# Minibinder mutations against an HTH arsR-type domain-containing protein

The target is an HTH arsR-type domain-containing protein from Streptomycetaceae, possibly a single domain of it.

Target sequence: MPTDHPRERGQALALAPILRAIADENRLLLIMLLGQRTRTVKELQEATGLSQPLVSHHLTNLRKQSLVTVTQSGRTHQYSLCCDTLAESVRLLLDLTTGEVAHASEPTENACDGG

Starting binder sequence: DEERERRRRRIEREIRRIFREMRRMRRAMLRRLRRNGSEENRRRYRFFKILFAIFVLIKVLIQRKGLSDELERMYRRLKRAYRRFRRAMRRAAQ

Computed backbone of the complex, before any changes:
């Protein structure tokens, strides 16, 4: 028989890069700022004091983990949070860190559609 | 409704207090790592960072989507994990 929790193991492996990403102080600051509103790279630079290449690097990391999305608004790119992915990440992180009820935390049919 | 709004504001105040506690705890943990860089102390600091990040994410989710029953359950789970961690840290400091 395969391990009793193959989905959870697969999700934990996929979540490892997310854990490393959100443990970074600068990336957490970017998440906090994007939680207030959508922002451009320039706005994030101004709010954090980080260089443009460093902000872009962090945003690329967050995008790879589907924690932020980008849309083009005119000639600029607007970054925003993906709340569904954040919520799912929190559920999985809590399951991993507490060792509780891995089966009960299923994110069925939740979408980032407001409300 | 009004009761949910009152709970939301209480949770936000609690999170701010917890952030202040965690900032103080972080300083103490870094001093401990300088004295004793054991794998156990390094593991505890990694876990501390994860707990801190989860508090940030929950705060952001409440800010963006408002308080829900699910977010409240997540917050209670996180608080329990944090309290256990804090107790373990107090024992380690003895």
């Amino acid at each position: 028989m395969p391990t009793d929790h193959p989905r959870e193991r697969g999700q934990a492996l996929a979540l490892a890069p997310i854990l490393r990403a959100i443990a970074d102080e600068n990336r957490l600051l970017l998440i906090m700022l994007l939680g207030q509103r959508t922002r451009t790279v320039k706005e994030l630079q101004e709010a954090t004091g980080l260089s443009q290449p460093l902000v872009s690097h962090h945003l690329t990391n967050l995008r790879k983990q589907s924690l932020v999305t980008v849309t083009q608004s005119g000639r600029t790119h607007q970054y925003s949070l993906c709340c569904d992915t954040l919520a799912e990440s929190v559920r999985l992180l809590l399951d991993l860190t507490t060792g509780e009820v891995a089966h009960a935390s299923e994110p069925t049919e939740n979408a980032c559609d407001g409300g | 409704d009004e009761e949910r709004e009152r709970r939301r504001r209480r949770i936000e105040r609690e999170i701010r207090r917890i952030f202040r506690e965690m900032r103080r705890m972080r300083r103490a943990m870094l001093r401990r790592l300088r004295r004793n860089g054991s794998e156990e102390n390094r593991r505890r600091y990694r876990f501390f960072k994860i707990l801190f990040a989860i508090f940030v994410l929950i705060k952001v989710l409440i800010q963006r989507k408002g308080l829900s029953d699910e977010l409240e359950r997540m917050y209670r789970r996180l608080k329990r994990a944090y309290r256990r961690f804090r107790r373990a840290m107090r024992r380690a400091a003895q």

All structures are predicted, and every statement about binding is computed from their interfaces rather than measured.

## Helices 2 and 3 along the target's C83–T98 helix

With L61E, the binder likely ranks far below the running best, which at this point is the starting design. L61, in binder helix 2, packs against target C83, L86 and A87, and with glutamate there the complex has no reliable predicted arrangement. These target residues offer no positive charge to pair with a carboxylate, so covering one here is probably costly. The leucine is retained.

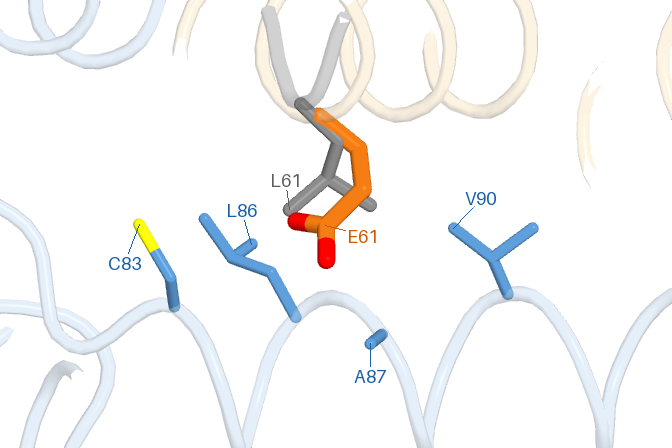
Close-up of L61E with target C83, L86, A87 and V90, showing the old side chain in gray, the new one in orange and the target's residues in blue. In every panel, a dashed line is a polar contact in that particular model; a bond that most other predictions lack is treated as absent in the text.

Variant R77A is predicted to lower affinity sharply. From binder helix 3, R77 lies against target L94, forms a salt bridge with target D95 and donates a hydrogen bond to target T98. Alanine keeps no consistent contact with the target. Arginine combines a long aliphatic stem with a charged tip, and truncation removes both, so the mutant does not show which matters more. It is discarded.

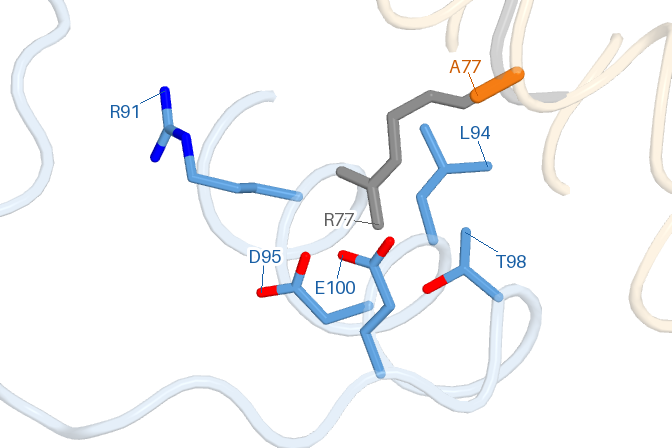
Close-up of R77A with target R91, L94, D95, T98 and E100.

For R77F, the prediction is that binding deteriorates severely, and the binder can no longer be placed on the target with confidence. Phenylalanine could in principle cover target L94, but it cannot replace arginine's polar bonds to target D95 and T98. Together with the alanine mutant, this suggests that the position needs the reach and polar tip of arginine, for which nonpolar bulk is no substitute. R77 stays.

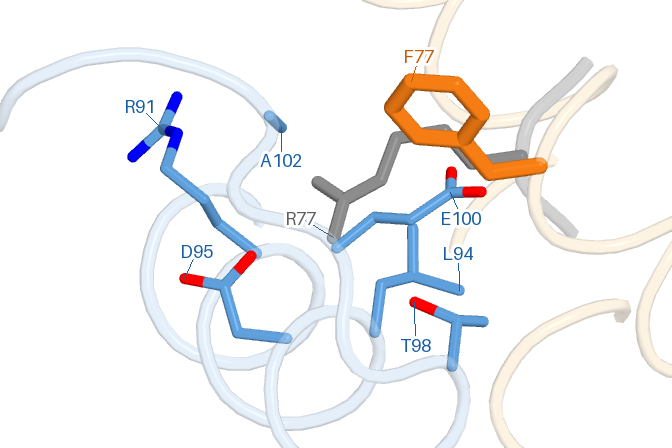
Close-up of R77F with target R91, L94, D95, T98, E100 and A102.

I58L is expected to leave binding about as it is. I58, in binder helix 2, rests on target V90, whereas leucine only grazes that residue. Meanwhile, binder L61 gains a contact with the same valine. The two isomers are similarly hydrophobic, and the neighboring leucine may make up for the packing lost when the branch point moves. With no clear gain, the mutation is not carried forward.

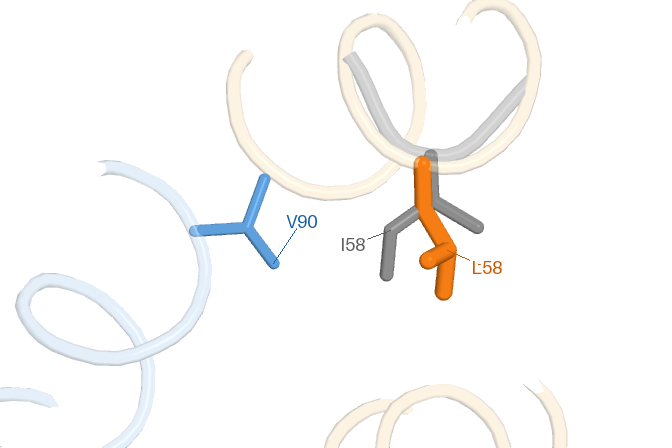
Close-up of I58L with target V90.

With L78M, the binder likely falls below the running best. Both leucine and methionine at this helix 3 position pack against target L94, but the binder shifts on the target in the mutant, and binder I54 loses its own contact with L94. The branched leucine may hold this hydrophobic cluster in register better than the flexible, linear methionine. A substitution can thus preserve its own contact while costing one elsewhere. L78 is kept.

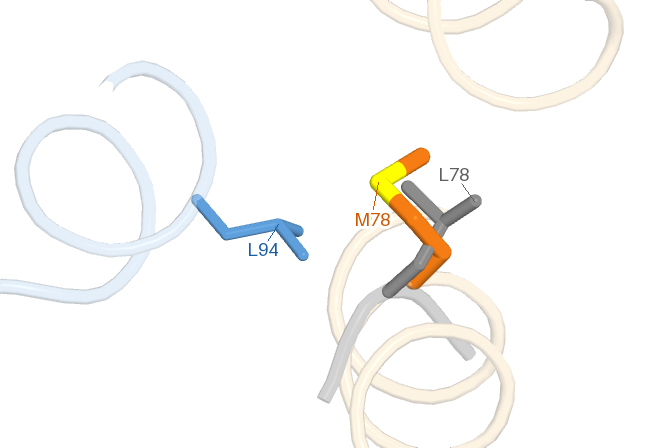
Close-up of L78M with target L94.

## Helix 2 near target G35 and C83

Variant R64Y is modelled as strongly affinity-lowering. R64, in binder helix 2, lies against target G35 and C83, and the tyrosine mutant yields no dependable model of the complex. Glycine has no side chain, so a residue packing there comes close to the target's backbone. A flexible arginine can plausibly follow that surface where a rigid ring cannot. The mutation is dropped.

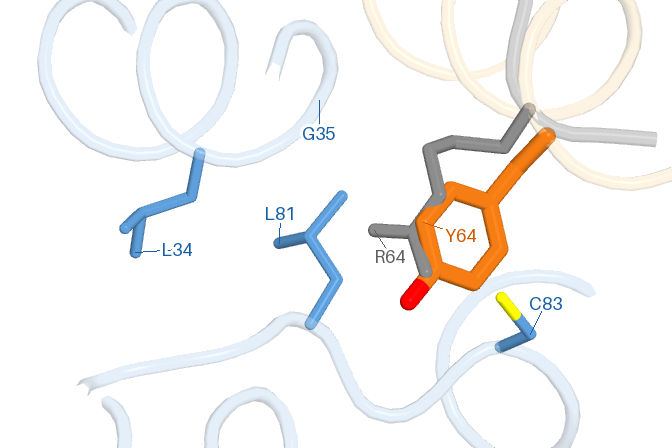
Close-up of R64Y with target L34, G35, L81 and C83.

For R64N, the computed result is that binding deteriorates, though less than with tyrosine. Asparagine preserves the packing against target G35 and C83 and adds a hydrogen bond to the G35 backbone, while binder L61 picks up target V90. These contacts do not explain the decline. Arginine's length or charge may contribute in ways they do not capture, and an added hydrogen bond is no guarantee of a better design. R64 remains.

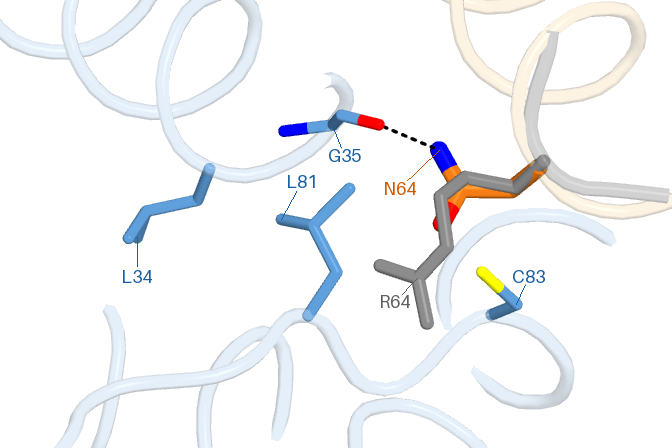
Close-up of R64N with target L34, G35, L81 and C83.

L61W is expected to weaken binding greatly. The leucine's packing against target C83, L86 and A87 gives way to a complex with no well-defined binding geometry. Tryptophan is hydrophobic, as this patch appears to require, but its double ring is much larger than leucine and probably cannot fit between the binder and target helices. It is not adopted.

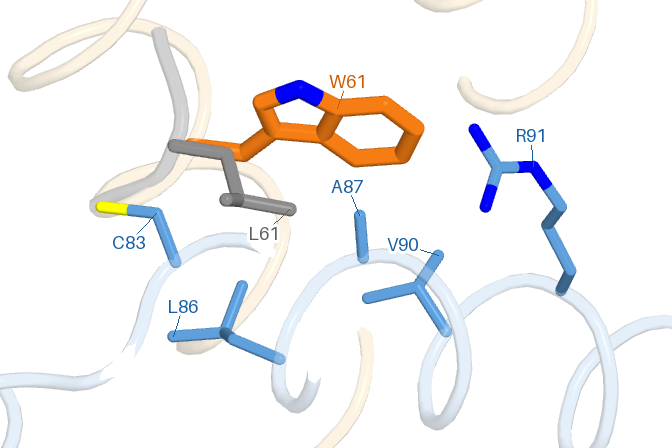
Close-up of L61W with target C83, L86, A87, V90 and R91.

With L61N, the binder likely ranks well beneath the running best, and its placement on the target is again uncertain. Asparagine is close to leucine in size and is uncharged, so neither excess bulk nor charge is a likely cause. Its amide needs hydrogen-bonding partners, which the side chains of target C83, L86 and A87 are poorly suited to supply. The starting design stands.

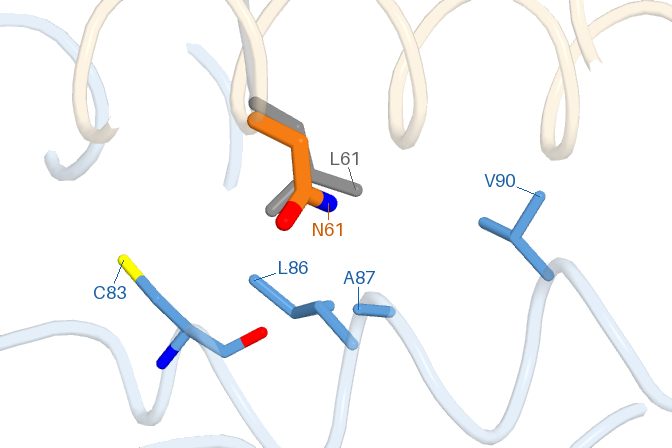
Close-up of L61N with target C83, L86, A87 and V90.

Variant L61F is predicted to be markedly affinity-lowering. Phenylalanine is entirely nonpolar and smaller than tryptophan, yet it too leaves no trustworthy docked structure in place of the leucine's contacts with target C83, L86 and A87. Taken together, the mutants at binder position 61 suggest a site that selects for both chemistry and shape, excluding polar groups and aromatic rings alike. L61 is retained.

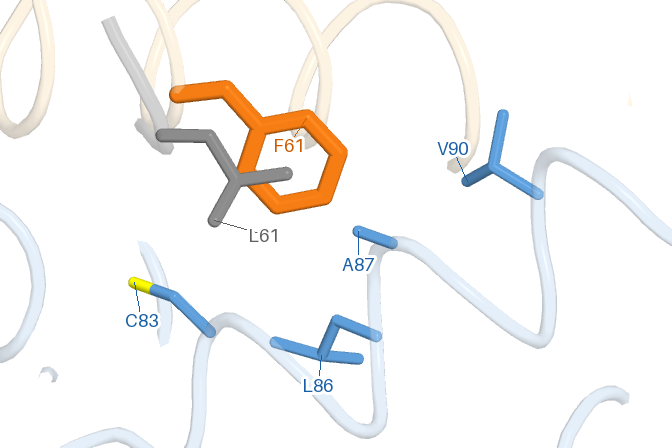
Close-up of L61F with target C83, L86, A87 and V90.

For R64F, the models indicate that binding deteriorates steeply. The arginine's contacts with target G35 and C83 are replaced by an unresolved binding mode, as with tyrosine, so the tyrosine hydroxyl is unlikely to have been the problem. The aromatic ring appears to be the shared liability, while the milder loss with asparagine suggests that a small polar residue fits but does less than arginine. The running best is unchanged.

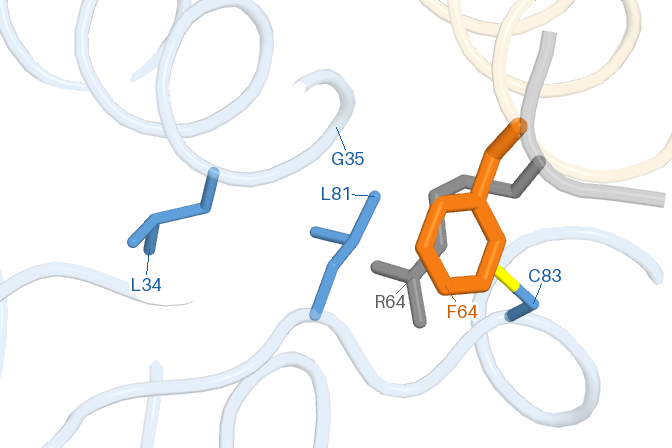
Close-up of R64F with target L34, G35, L81 and C83.

## Helix 3 opposite target R91

M74A is expected to have little effect on binding. M74, in binder helix 3, packs against target V90, R91 and L94. Alanine only brushes V90 and L94, and the salt bridge from binder E70 to target R91 also disappears. That so much can be removed with little consequence suggests that neither the methionine's bulk nor this salt bridge is essential. The mutation is not taken up.

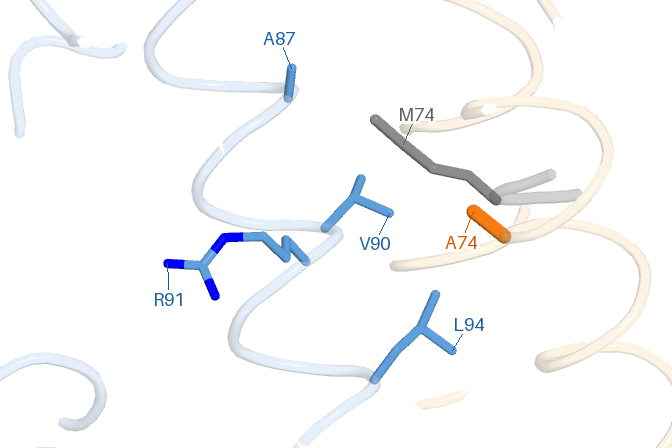
Close-up of M74A with target A87, V90, R91 and L94.

With M74D, the binder likely ranks above the running best. Aspartate still packs against target V90 and L94 but gives up the methionine's contact with target R91. Since alanine is neutral here, shortening the side chain is probably not the whole reason. A negative charge near R91 could be favorable, especially on so arginine-rich a binder, but no salt bridge from D74 is seen, and the contacts leave the gain unexplained. The M74D mutant becomes the running best.

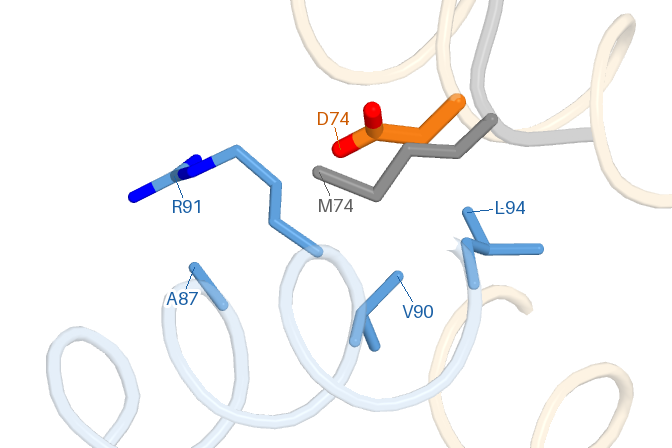
Close-up of M74D with target A87, V90, R91 and L94.

Variant E70Q, made on the M74D background, is predicted to preserve affinity. E70, in binder helix 3, forms a salt bridge with target R91, whereas the uncharged glutamine makes only marginal contact with it. This agrees with the M74A mutant, which lost the same pairing without penalty. Salt bridges exposed to water often contribute little, which may be the case here. E70 is left in place.

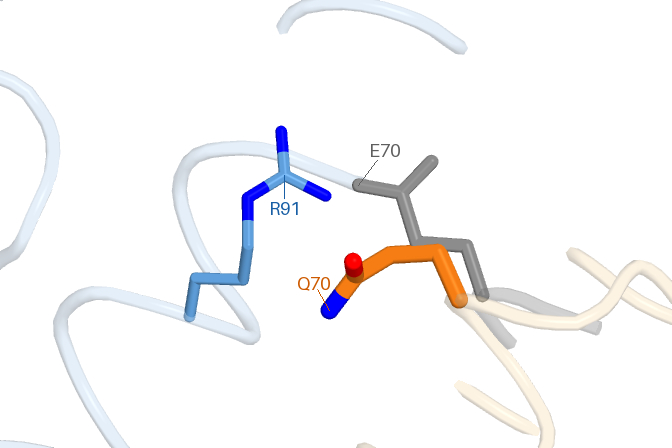
Close-up of E70Q with target R91.

## Helix 2 along the target's I31–Q36 segment

For V60A, the prediction is that binding improves. In the running best, V60 of binder helix 2 packs against target I31. Alanine makes only light contact with target I31, G35 and L81, and binder Q63 newly settles against G35. Removing the branched side chain may let the helix sit closer to the target, and alanine also favors helix formation more than valine does. V60A is carried forward with M74D as the running best.

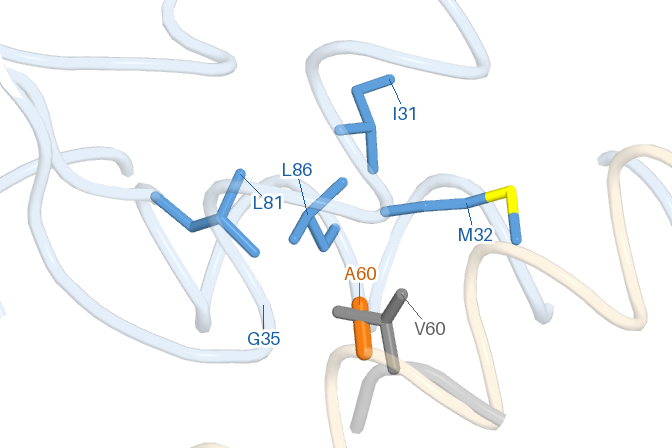
Close-up of V60A with target I31, M32, G35, L81 and L86.

Q63F is expected to weaken binding substantially. Q63, in binder helix 2, lies against target G35, while phenylalanine makes only glancing contact with target G35 and Q36. As at binder position 64, a rigid ring seems poorly matched to the surface around this glycine, and the larger side chain ends up packing less well. Q63 is retained.

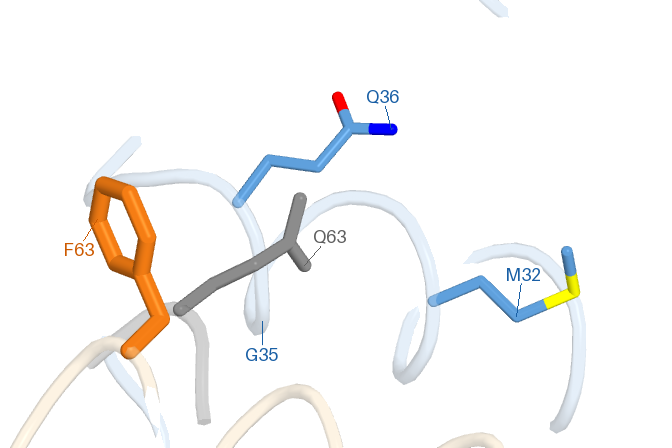
Close-up of Q63F with target M32, G35 and Q36.

## The resulting design and the target's preferences

The best design overall is V60A/M74D, which has a confidently modelled interface and ranks far above the starting design in predicted binding.

Final binder sequence: DEERERRRRRIEREIRRIFREMRRMRRAMLRRLRRNGSEENRRRYRFFKILFAIFVLIKALIQRKGLSDELERDYRRLKRAYRRFRRAMRRAAQ

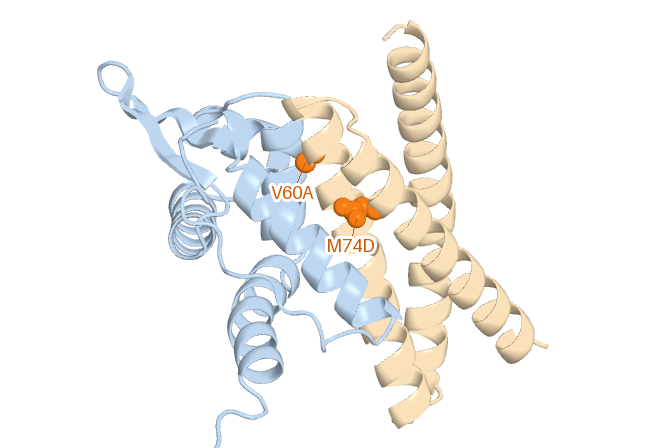
The whole final complex, with the target in pale blue, the binder in pale orange and the side chains that differ from the start as orange spheres.

The predictions favor a largely hydrophobic face on binder helix 2. F47, I50, F52, A53, I54, V56 and L57 cover target L19, I22, L28, I31, M32, L86, V90, L93, L94 and T97, and R26 in binder helix 1 forms a salt bridge with target E25. None of these binder residues was mutated, so their roles rest on the models alone. Among the positions tested, binder 61 calls for leucine against target C83, L86 and A87, while binder 58 accepts isoleucine or leucine beside target V90. Around target G35, the models prefer a small alanine at binder 60 and flexible polar side chains at 63 and 64, namely glutamine and arginine.

On binder helix 3, the predictions favor arginine at 77, lying on target L94 and pairing with target D95, and leucine at 78, also against L94. Aspartate is the best residue tried at binder 74, and the charge at binder 70 appears dispensable. The changes to avoid, by these predictions, are polar or charged residues at binder 61, aromatic rings at 61, 63, 64 or 77, shortening the arginines at 64 and 77, and methionine at 78.